Mutational analysis of a nanobody designed against a RelE/ParE family toxin

The nanobody covered a largely helical surface of a type II toxin-antitoxin system RelE/ParE family toxin from Betaproteobacteria, where hydrophobic side chains lay among charged ones beside a strand. No experiments were involved: all structures and binding outcomes were computed predictions.

Target sequence: MNLVVEAQAQAELNDARDYYLEHASANIARAFLEQFERAVNLLRMHPALGTPVSARLRKLPLRRFPYWLIYRLHGETLSILAVAHQRRRPGYWSRWR

Starting nanobody sequence: QVQLVESGGGLVQVGGSLRLSCVVSGSISGFNWYGWYRQAPGKRREMVADILSTGITSYAGSVKGRFTISRDNAKKTSYLQMNNVKPEDTGVYYCRLLDDSDYWGQGTQVTVSS

This is the structural model for those sequences.
Amino acid sequence: MNLVVEAQAQAELNDARDYYLEHASANIARAFLEQFERAVNLLRMHPALGTPVSARLRKLPLRRFPYWLIYRLHGETLSILAVAHQRRRPGYWSRWR
Amino acid sequence: QVQLVESGGGLVQVGGSLRLSCVVSGSISGFNWYGWYRQAPGKRREMVADILSTGITSYAGSVKGRFTISRDNAKKTSYLQMNNVKPEDTGVYYCRLLDDSDYWGQGTQVTVSS
Repeated sequence: MNLVVEAQAQAELNDARDYYLEHASANIARAFLEQFERAVNLLRMHPALGTPVSARLRKLPLRRFPYWLIYRLHGETLSILAVAHQRRRPGYWSRWR
Repeated sequence: QVQLVESGGGLVQVGGSLRLSCVVSGSISGFNWYGWYRQAPGKRREMVADILSTGITSYAGSVKGRFTISRDNAKKTSYLQMNNVKPEDTGVYYCRLLDDSDYWGQGTQVTVSS
């Protein structure tokens, strides 16, 4: 299964990492990245695990951190479309197809 | 004491290639993240590429398709392969390691001659 982390998700991942570096610690920032990698690996094995948010999009919460992975499976490609903080409004990523 | 030493910088002609290396000395965990950043004179430092412990990579749009980040965990080394370089790639390139702390190297100069 091919993995694609889309540009928006890359930016959000980097912003979240830098947020935890700045406001918590390197260990917490590293733990955040670890939970992201764990979640991606889980979705590669079980892509239907997340909750549907539209016809083609699903969301999966990260463990320990208040973020959703917004993703889609199309053919053999798992696409991570967003790494969205749970307190942000969901509308901005629901327009993506 | 963890230290990052960049090497491989220098003068390269437009369209050429250069490989940067970042060697880590000291003890590090097996779960960490490397980044490469650059700063041109008079500009702010910008992300170029990063690589997670499982090999997931990210690239700045300006270098995607031309640069490749990689890592060799046995050698505690990250590499930045720079292909088809352009004048805007000129700057000081910094290695970053996020391990038990946020570590930065001292930088290596890359100059692209037109």

Residues were numbered sequentially along each chain, not by an antibody scheme. In the starting model, Ser29, Phe31 and Trp33 of the binder's CDR1 loop together contacted target Arg17, Arg30, Leu33 and Glu34. CDR2 gathered around target Glu37, and its Asp50 formed a salt bridge with target Arg17. In CDR3, Leu98 rested against target Arg17, Leu21, Ala26 and Ala29, while binder Arg96 and Asp99 paired with target Asp18 and Arg30, respectively.

1. F31A, L98M and D100T left the predicted hold on the target far looser than that of the starting sequence, which remained the working design. Binder Phe31 had lain against target Arg30 and Glu34, and binder Leu98 against the patch around target Leu21, whereas binder Asp100 was peripheral. The variant could not be placed reliably, so lost hydrophobic packing was only a plausible cause.

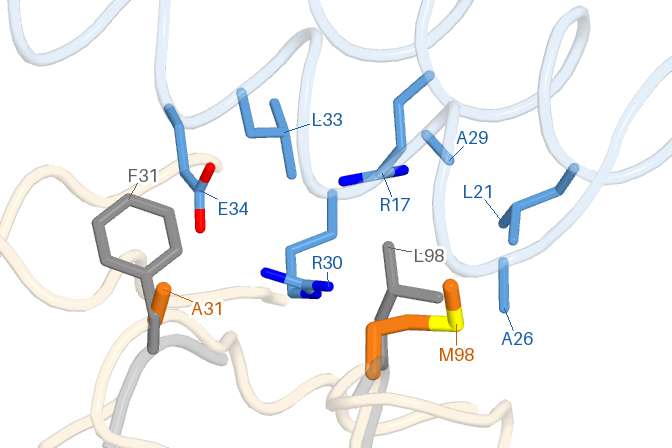
L98M and F31A, with old side chains in gray, new ones in orange, and target residues including Leu21, Arg30 and Glu34 in blue. In every panel, a dashed line is a polar contact in that particular model; the text goes by what most predictions agree on, which may be fewer bonds.

2. Predicted binding under F31R was improved, and this variant became the working design. Binder Arg31 kept the backbone hydrogen bond to target Arg30 and replaced the phenylalanine's packing with a salt bridge to target Glu34. A positive side chain probably suited this acidic neighbor better than an aromatic ring did.

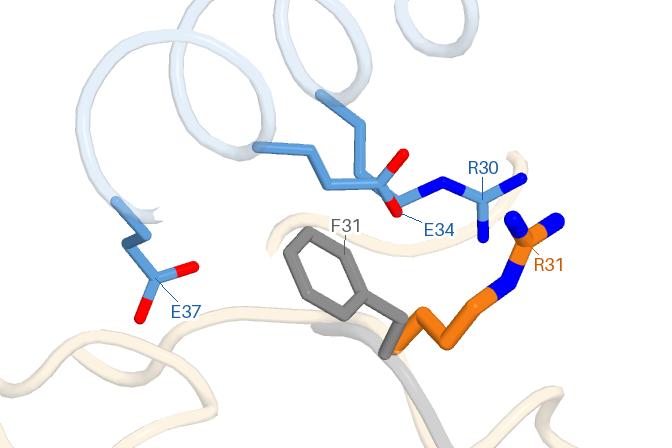
F31R with target Arg30, Glu34 and Glu37.

3. Next, L52I, S53V and D102S were examined; modelled binding was greatly diminished, and they were discarded. Binder Leu52 had contacted target Phe36 and Glu37, binder Ser53 had hydrogen-bonded to that glutamate, and binder Asp102 had rested on target Leu21. No dependable binding orientation emerged. Adjacent beta-branched residues may have distorted CDR2, but the mutations' effects were not separated.

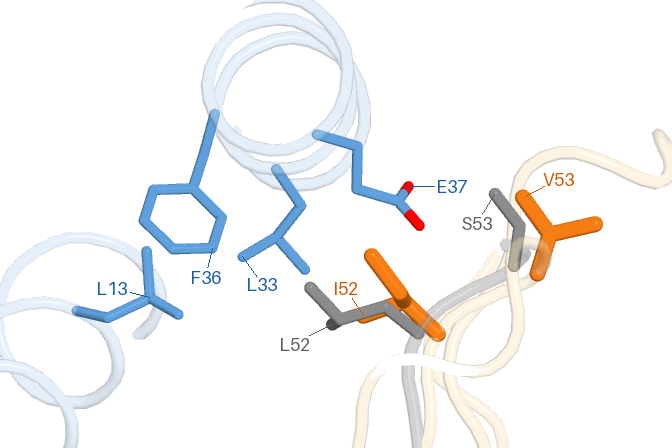
L52I and S53V, laid onto the earlier design's pose, with target Leu13, Leu33, Phe36 and Glu37.

4. Against the working design, R31E, I56L and D99S gave far worse predicted binding and were dropped. Binder positions 31 and 99 lost their salt bridges to target Glu34 and Arg30, respectively, and binder Leu56 reached target Leu3 but no longer Val40. Binder Ser29 and Leu52 also released target Arg30 and Leu33, respectively. Placing a glutamate against another was probably unfavorable, although its share of the loss was unknown.

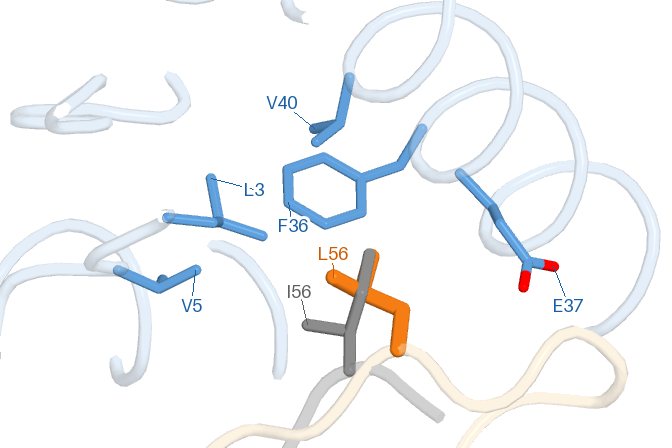
I56L with target Leu3, Val5, Phe36, Glu37 and Val40.

5. The variant carrying I56L alone was predicted to bind far less strongly than the working design and was not kept. Binder Ile56 had spanned target Leu3 and Val40, whereas leucine touched target Phe36 instead. Because the two side chains are equal in size and similarly hydrophobic, the position of the branch appeared to matter in this version of the loop.

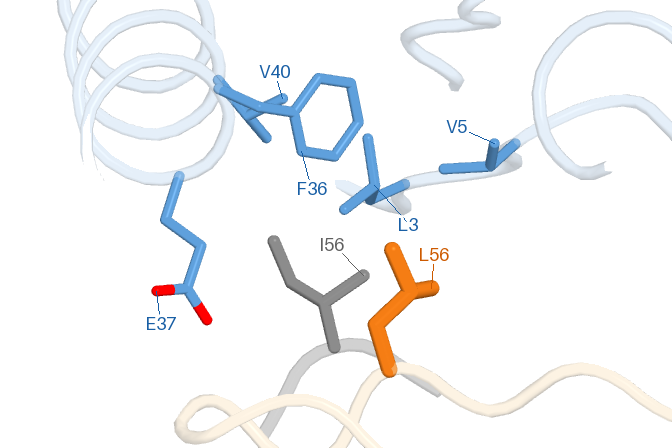
I56L beside target Leu3, Phe36 and Val40.

6. R31S, W33V and T54G left the computed hold about as it was, and the working design stood. Binder Ser31 hydrogen-bonded to target Glu34 in place of the salt bridge, and binder Val33 retained target Leu33 but not Arg17. At target Glu37, the threonine's side-chain contacts disappeared, and a backbone hydrogen bond passed from binder Ser53 to Gly55. Binder Arg96 and Asp99 lost their salt bridges. Gains and losses may have cancelled.

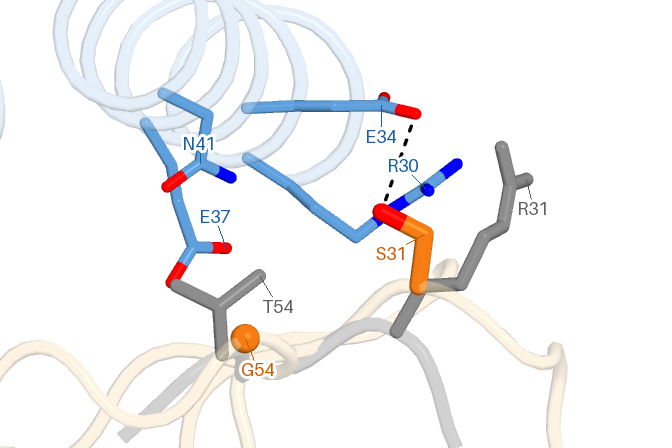
R31S and T54G with target Arg30, Glu34, Glu37 and Asn41.

7. Under T54G alone, predicted binding was improved, and the mutation was carried forward. Binder position 54 gave up its side-chain hydrogen bond and packing with target Glu37 but kept its backbone hydrogen bond, and binder Gly55 gained one to the same residue. Glycine's flexibility probably let the backbone settle more closely around the carboxylate.

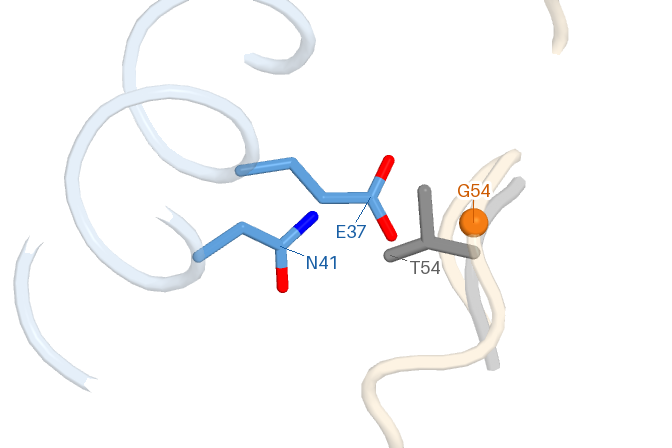
T54G with target Glu37 and Asn41.

8. I56L was then examined again; modelled binding was essentially unaffected, and isoleucine was retained. Binder Leu56 exchanged target Val40 for Phe36 while keeping target Leu3 and the backbone hydrogen bond to Glu37. Binder Ser58 gained a hydrogen bond to target Gln10. Only T54G distinguished this variant from design 5, suggesting that the glycine allowed the loop to accommodate leucine.

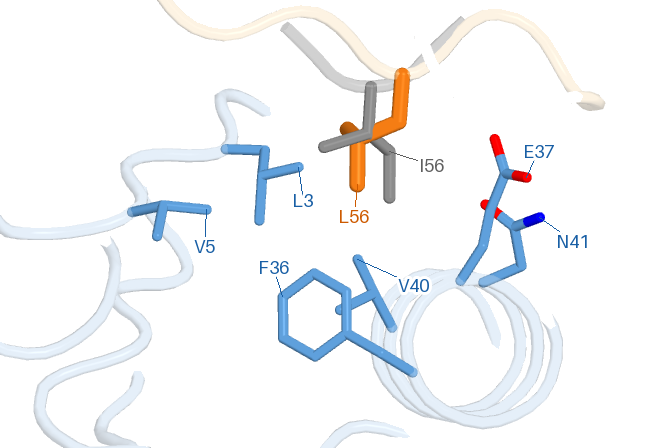
I56L with target Leu3, Phe36, Glu37, Val40 and Asn41.

9. Compared with the working design, S53T was about equivalent in predicted binding and was not adopted. Binder Ser53 had made a backbone hydrogen bond to target Glu37, which threonine only grazed, and binder Arg31 now lay near the like charge of target Arg30. The bond from position 53 therefore seemed dispensable.

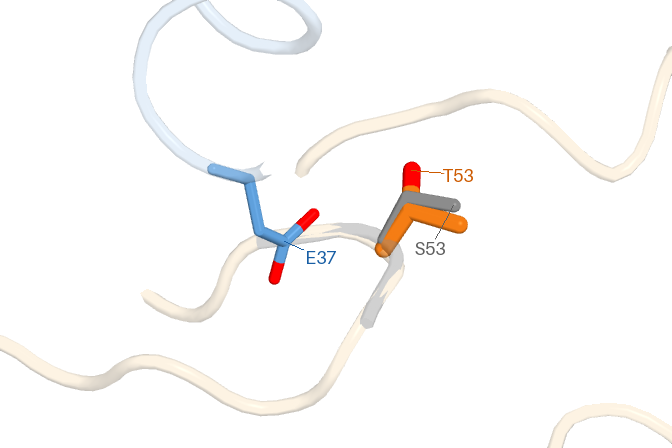
S53T with target Glu37.

10. The G54L, I56F and R96Y variant was expected to bind far less strongly than the working design and was set aside. Binder Leu54 added packing against target Glu37, and binder Phe56 extended to target Asn41 but lost the backbone hydrogen bond to Glu37. Binder Tyr96 forfeited the salt bridge to target Asp18, while binder Leu52 and Leu98 withdrew from target Leu33 and Leu21, respectively. New hydrogen bonds elsewhere evidently did not compensate. Added bulk, lost charge or both could have been responsible.

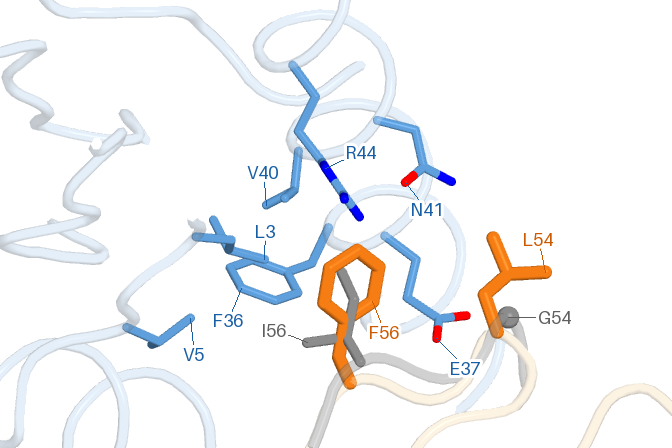
I56F and G54L with target Leu3, Glu37, Val40 and Asn41.

11. S29G, G54K and I56V left the predicted hold roughly unchanged, and none was kept. Binder Gly29 lost the hydrogen bond to target Arg30, and the shorter binder Val56 no longer reached target Leu3 or Val40. Target Arg17 lost its salt bridge with binder Asp50 but gained a hydrogen bond with binder Tyr37. Binder Lys54 lay against target Glu37, and the backbone bonds from positions 54 and 56 to that glutamate survived, which may explain the tolerance.

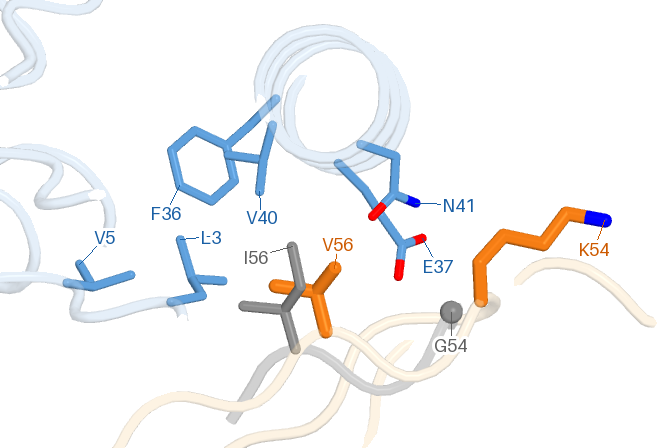
I56V and G54K with target Leu3, Glu37 and Val40.

12. Computed binding under S58L, Y59I and S101R was improved, and all three entered the working design. Binder Leu58 kept the serine's contact with target Gln10 and added target Val5. Binder Ile59 formed a backbone hydrogen bond to target Gln10, which tyrosine had scarcely reached, while binder position 101 still only brushed target Ala26. Binder Tyr37 and Asp99 gained hydrogen bonds to target Arg17 and Arg30, respectively. Wider hydrophobic coverage of the strand was a reasonable explanation, although no mutation was isolated.

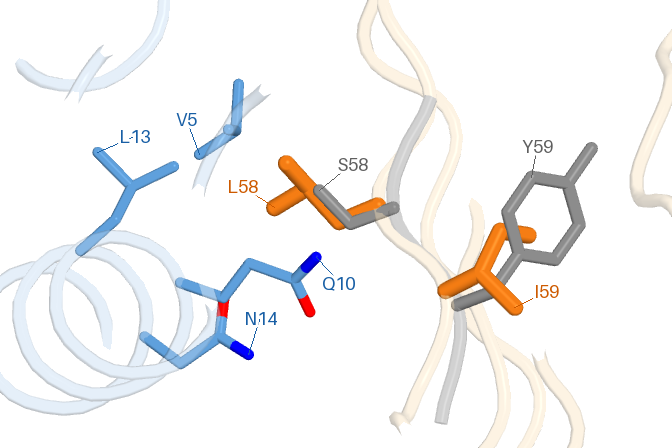
S58L and Y59I with target Val5, Gln10, Leu13 and Asn14.

13. When L52V was examined, predicted binding was diminished, so leucine stayed. Binder Leu52 had contacted target Phe36 and Glu37, but valine touched only the glutamate. The shorter side chain probably left the aromatic ring less well covered.

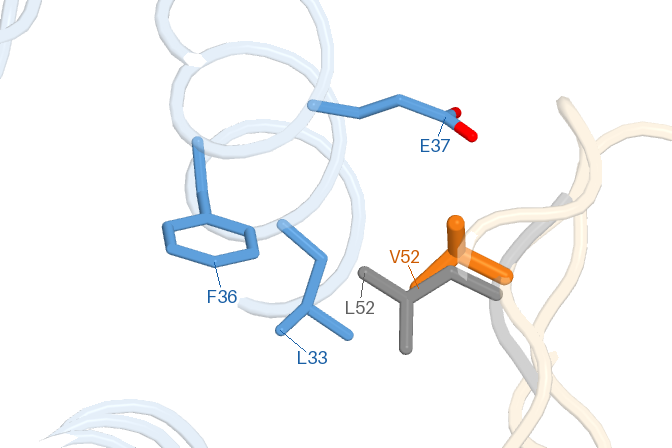
L52V with target Leu33, Phe36 and Glu37.

14. Relative to the current working design, I56L gave about equivalent modelled binding and was not retained. Binder Leu56 traded target Leu3 for Phe36, keeping its contacts with target Glu37 and Val40. As in design 8, one hydrophobic contact apparently substituted for another when binder Gly54 was present.

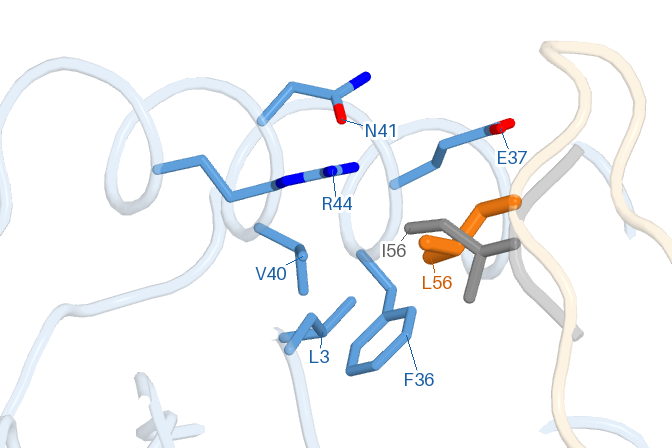
I56L with target Leu3, Phe36, Glu37, Val40 and Arg44.

15. The W33V, I56L and I59Y variant was predicted to bind more strongly than the working design and replaced it. Binder Val33 kept target Leu33 but released Arg17, binder Leu56 again shifted from target Leu3 to Phe36, and the restored binder Tyr59 lost the backbone bond to target Gln10. Binder Leu52, Leu58 and Leu98 also lost packing against target Phe36, Gln10 and Leu21, respectively. These changes, mostly losses, did not explain the improvement.

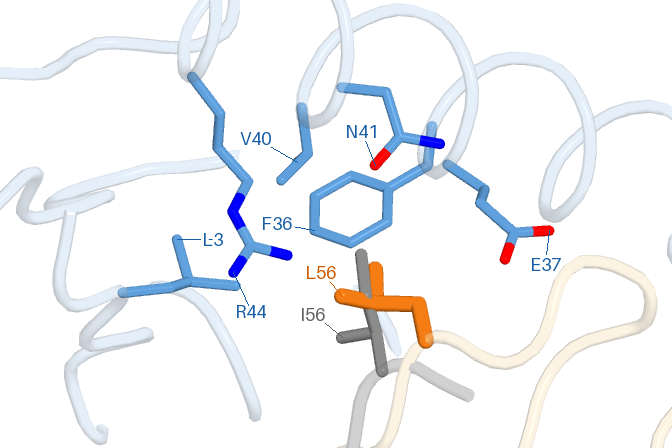
I56L among target Leu3, Phe36, Glu37 and Val40.

16. L56M, L58D and L98F left the predicted hold far looser and were rejected. Binder Leu56 and Leu58 had covered target Val5, Phe36 and Val40, and binder Leu98 had fitted against target Arg17, Ala26, Ala29 and Arg30. The variant's position on the target was uncertain. A carboxylate on a hydrophobic patch, or a bulky ring at a site fitted by leucine, could have disrupted the interface.

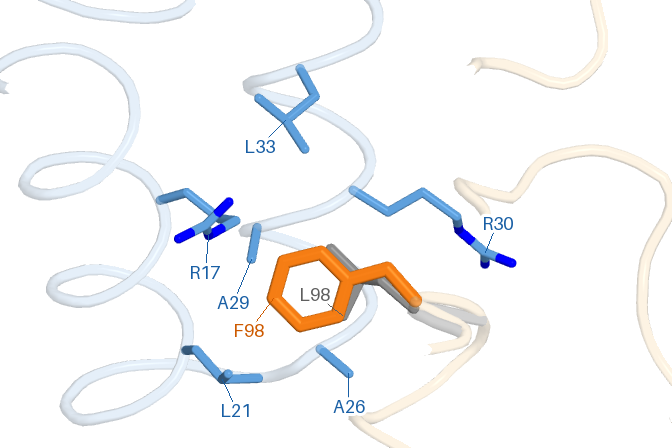
L98F, laid onto the earlier design's pose, with target Arg17, Leu21, Ala26, Ala29 and Arg30.

Design 15 was the best overall, with a confidently modelled interface and far better predicted binding than the start. It carried F31R, W33V, T54G, I56L, S58L and S101R.

Final nanobody sequence: QVQLVESGGGLVQVGGSLRLSCVVSGSISGRNVYGWYRQAPGKRREMVADILSGGLTLYAGSVKGRFTISRDNAKKTSYLQMNNVKPEDTGVYYCRLLDDRDYWGQGTQVTVSS

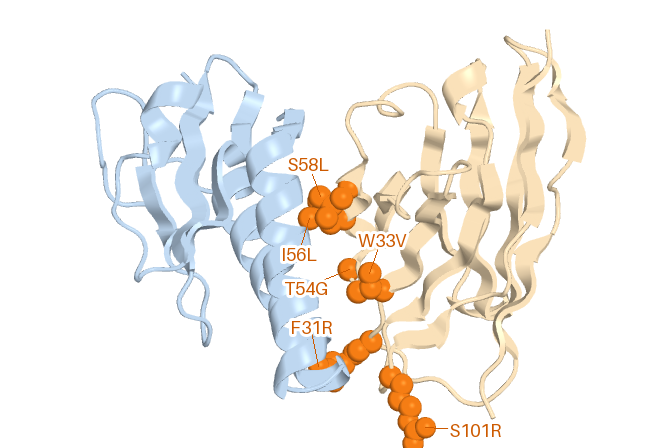
The whole final complex, with the target in pale blue, the binder in pale orange, and side chains that differ from the start as orange spheres.

The predictions favored a binder that complemented the target's acidic residues, with arginine at binder position 31 facing target Glu34, and glycine at binder position 54 in a loop whose backbone, through position 56, hydrogen-bonded to target Glu37. These were the only gains traced to single mutations. The hydrophobic surface formed by target Val5, Leu33, Phe36 and Val40 was best served by aliphatic side chains: valine at binder position 33 and leucines at 52, 56 and 58. Binder Leu98 packed by target Ala26 and Ala29, and binder Asp50 and Asp99 paired with target Arg17 and Arg30, supported by hydrogen bonds from binder Tyr37 and Ser29, although none of these was tested alone.

The predictions disfavored shortening binder Leu52 to valine and introducing Leu56 while Thr54 remained. Less certainly, because the evidence came from combined mutations, they also disfavored acidic residues at binder positions 31 and 58, aromatic residues at 56 and 96, and replacement of Leu98.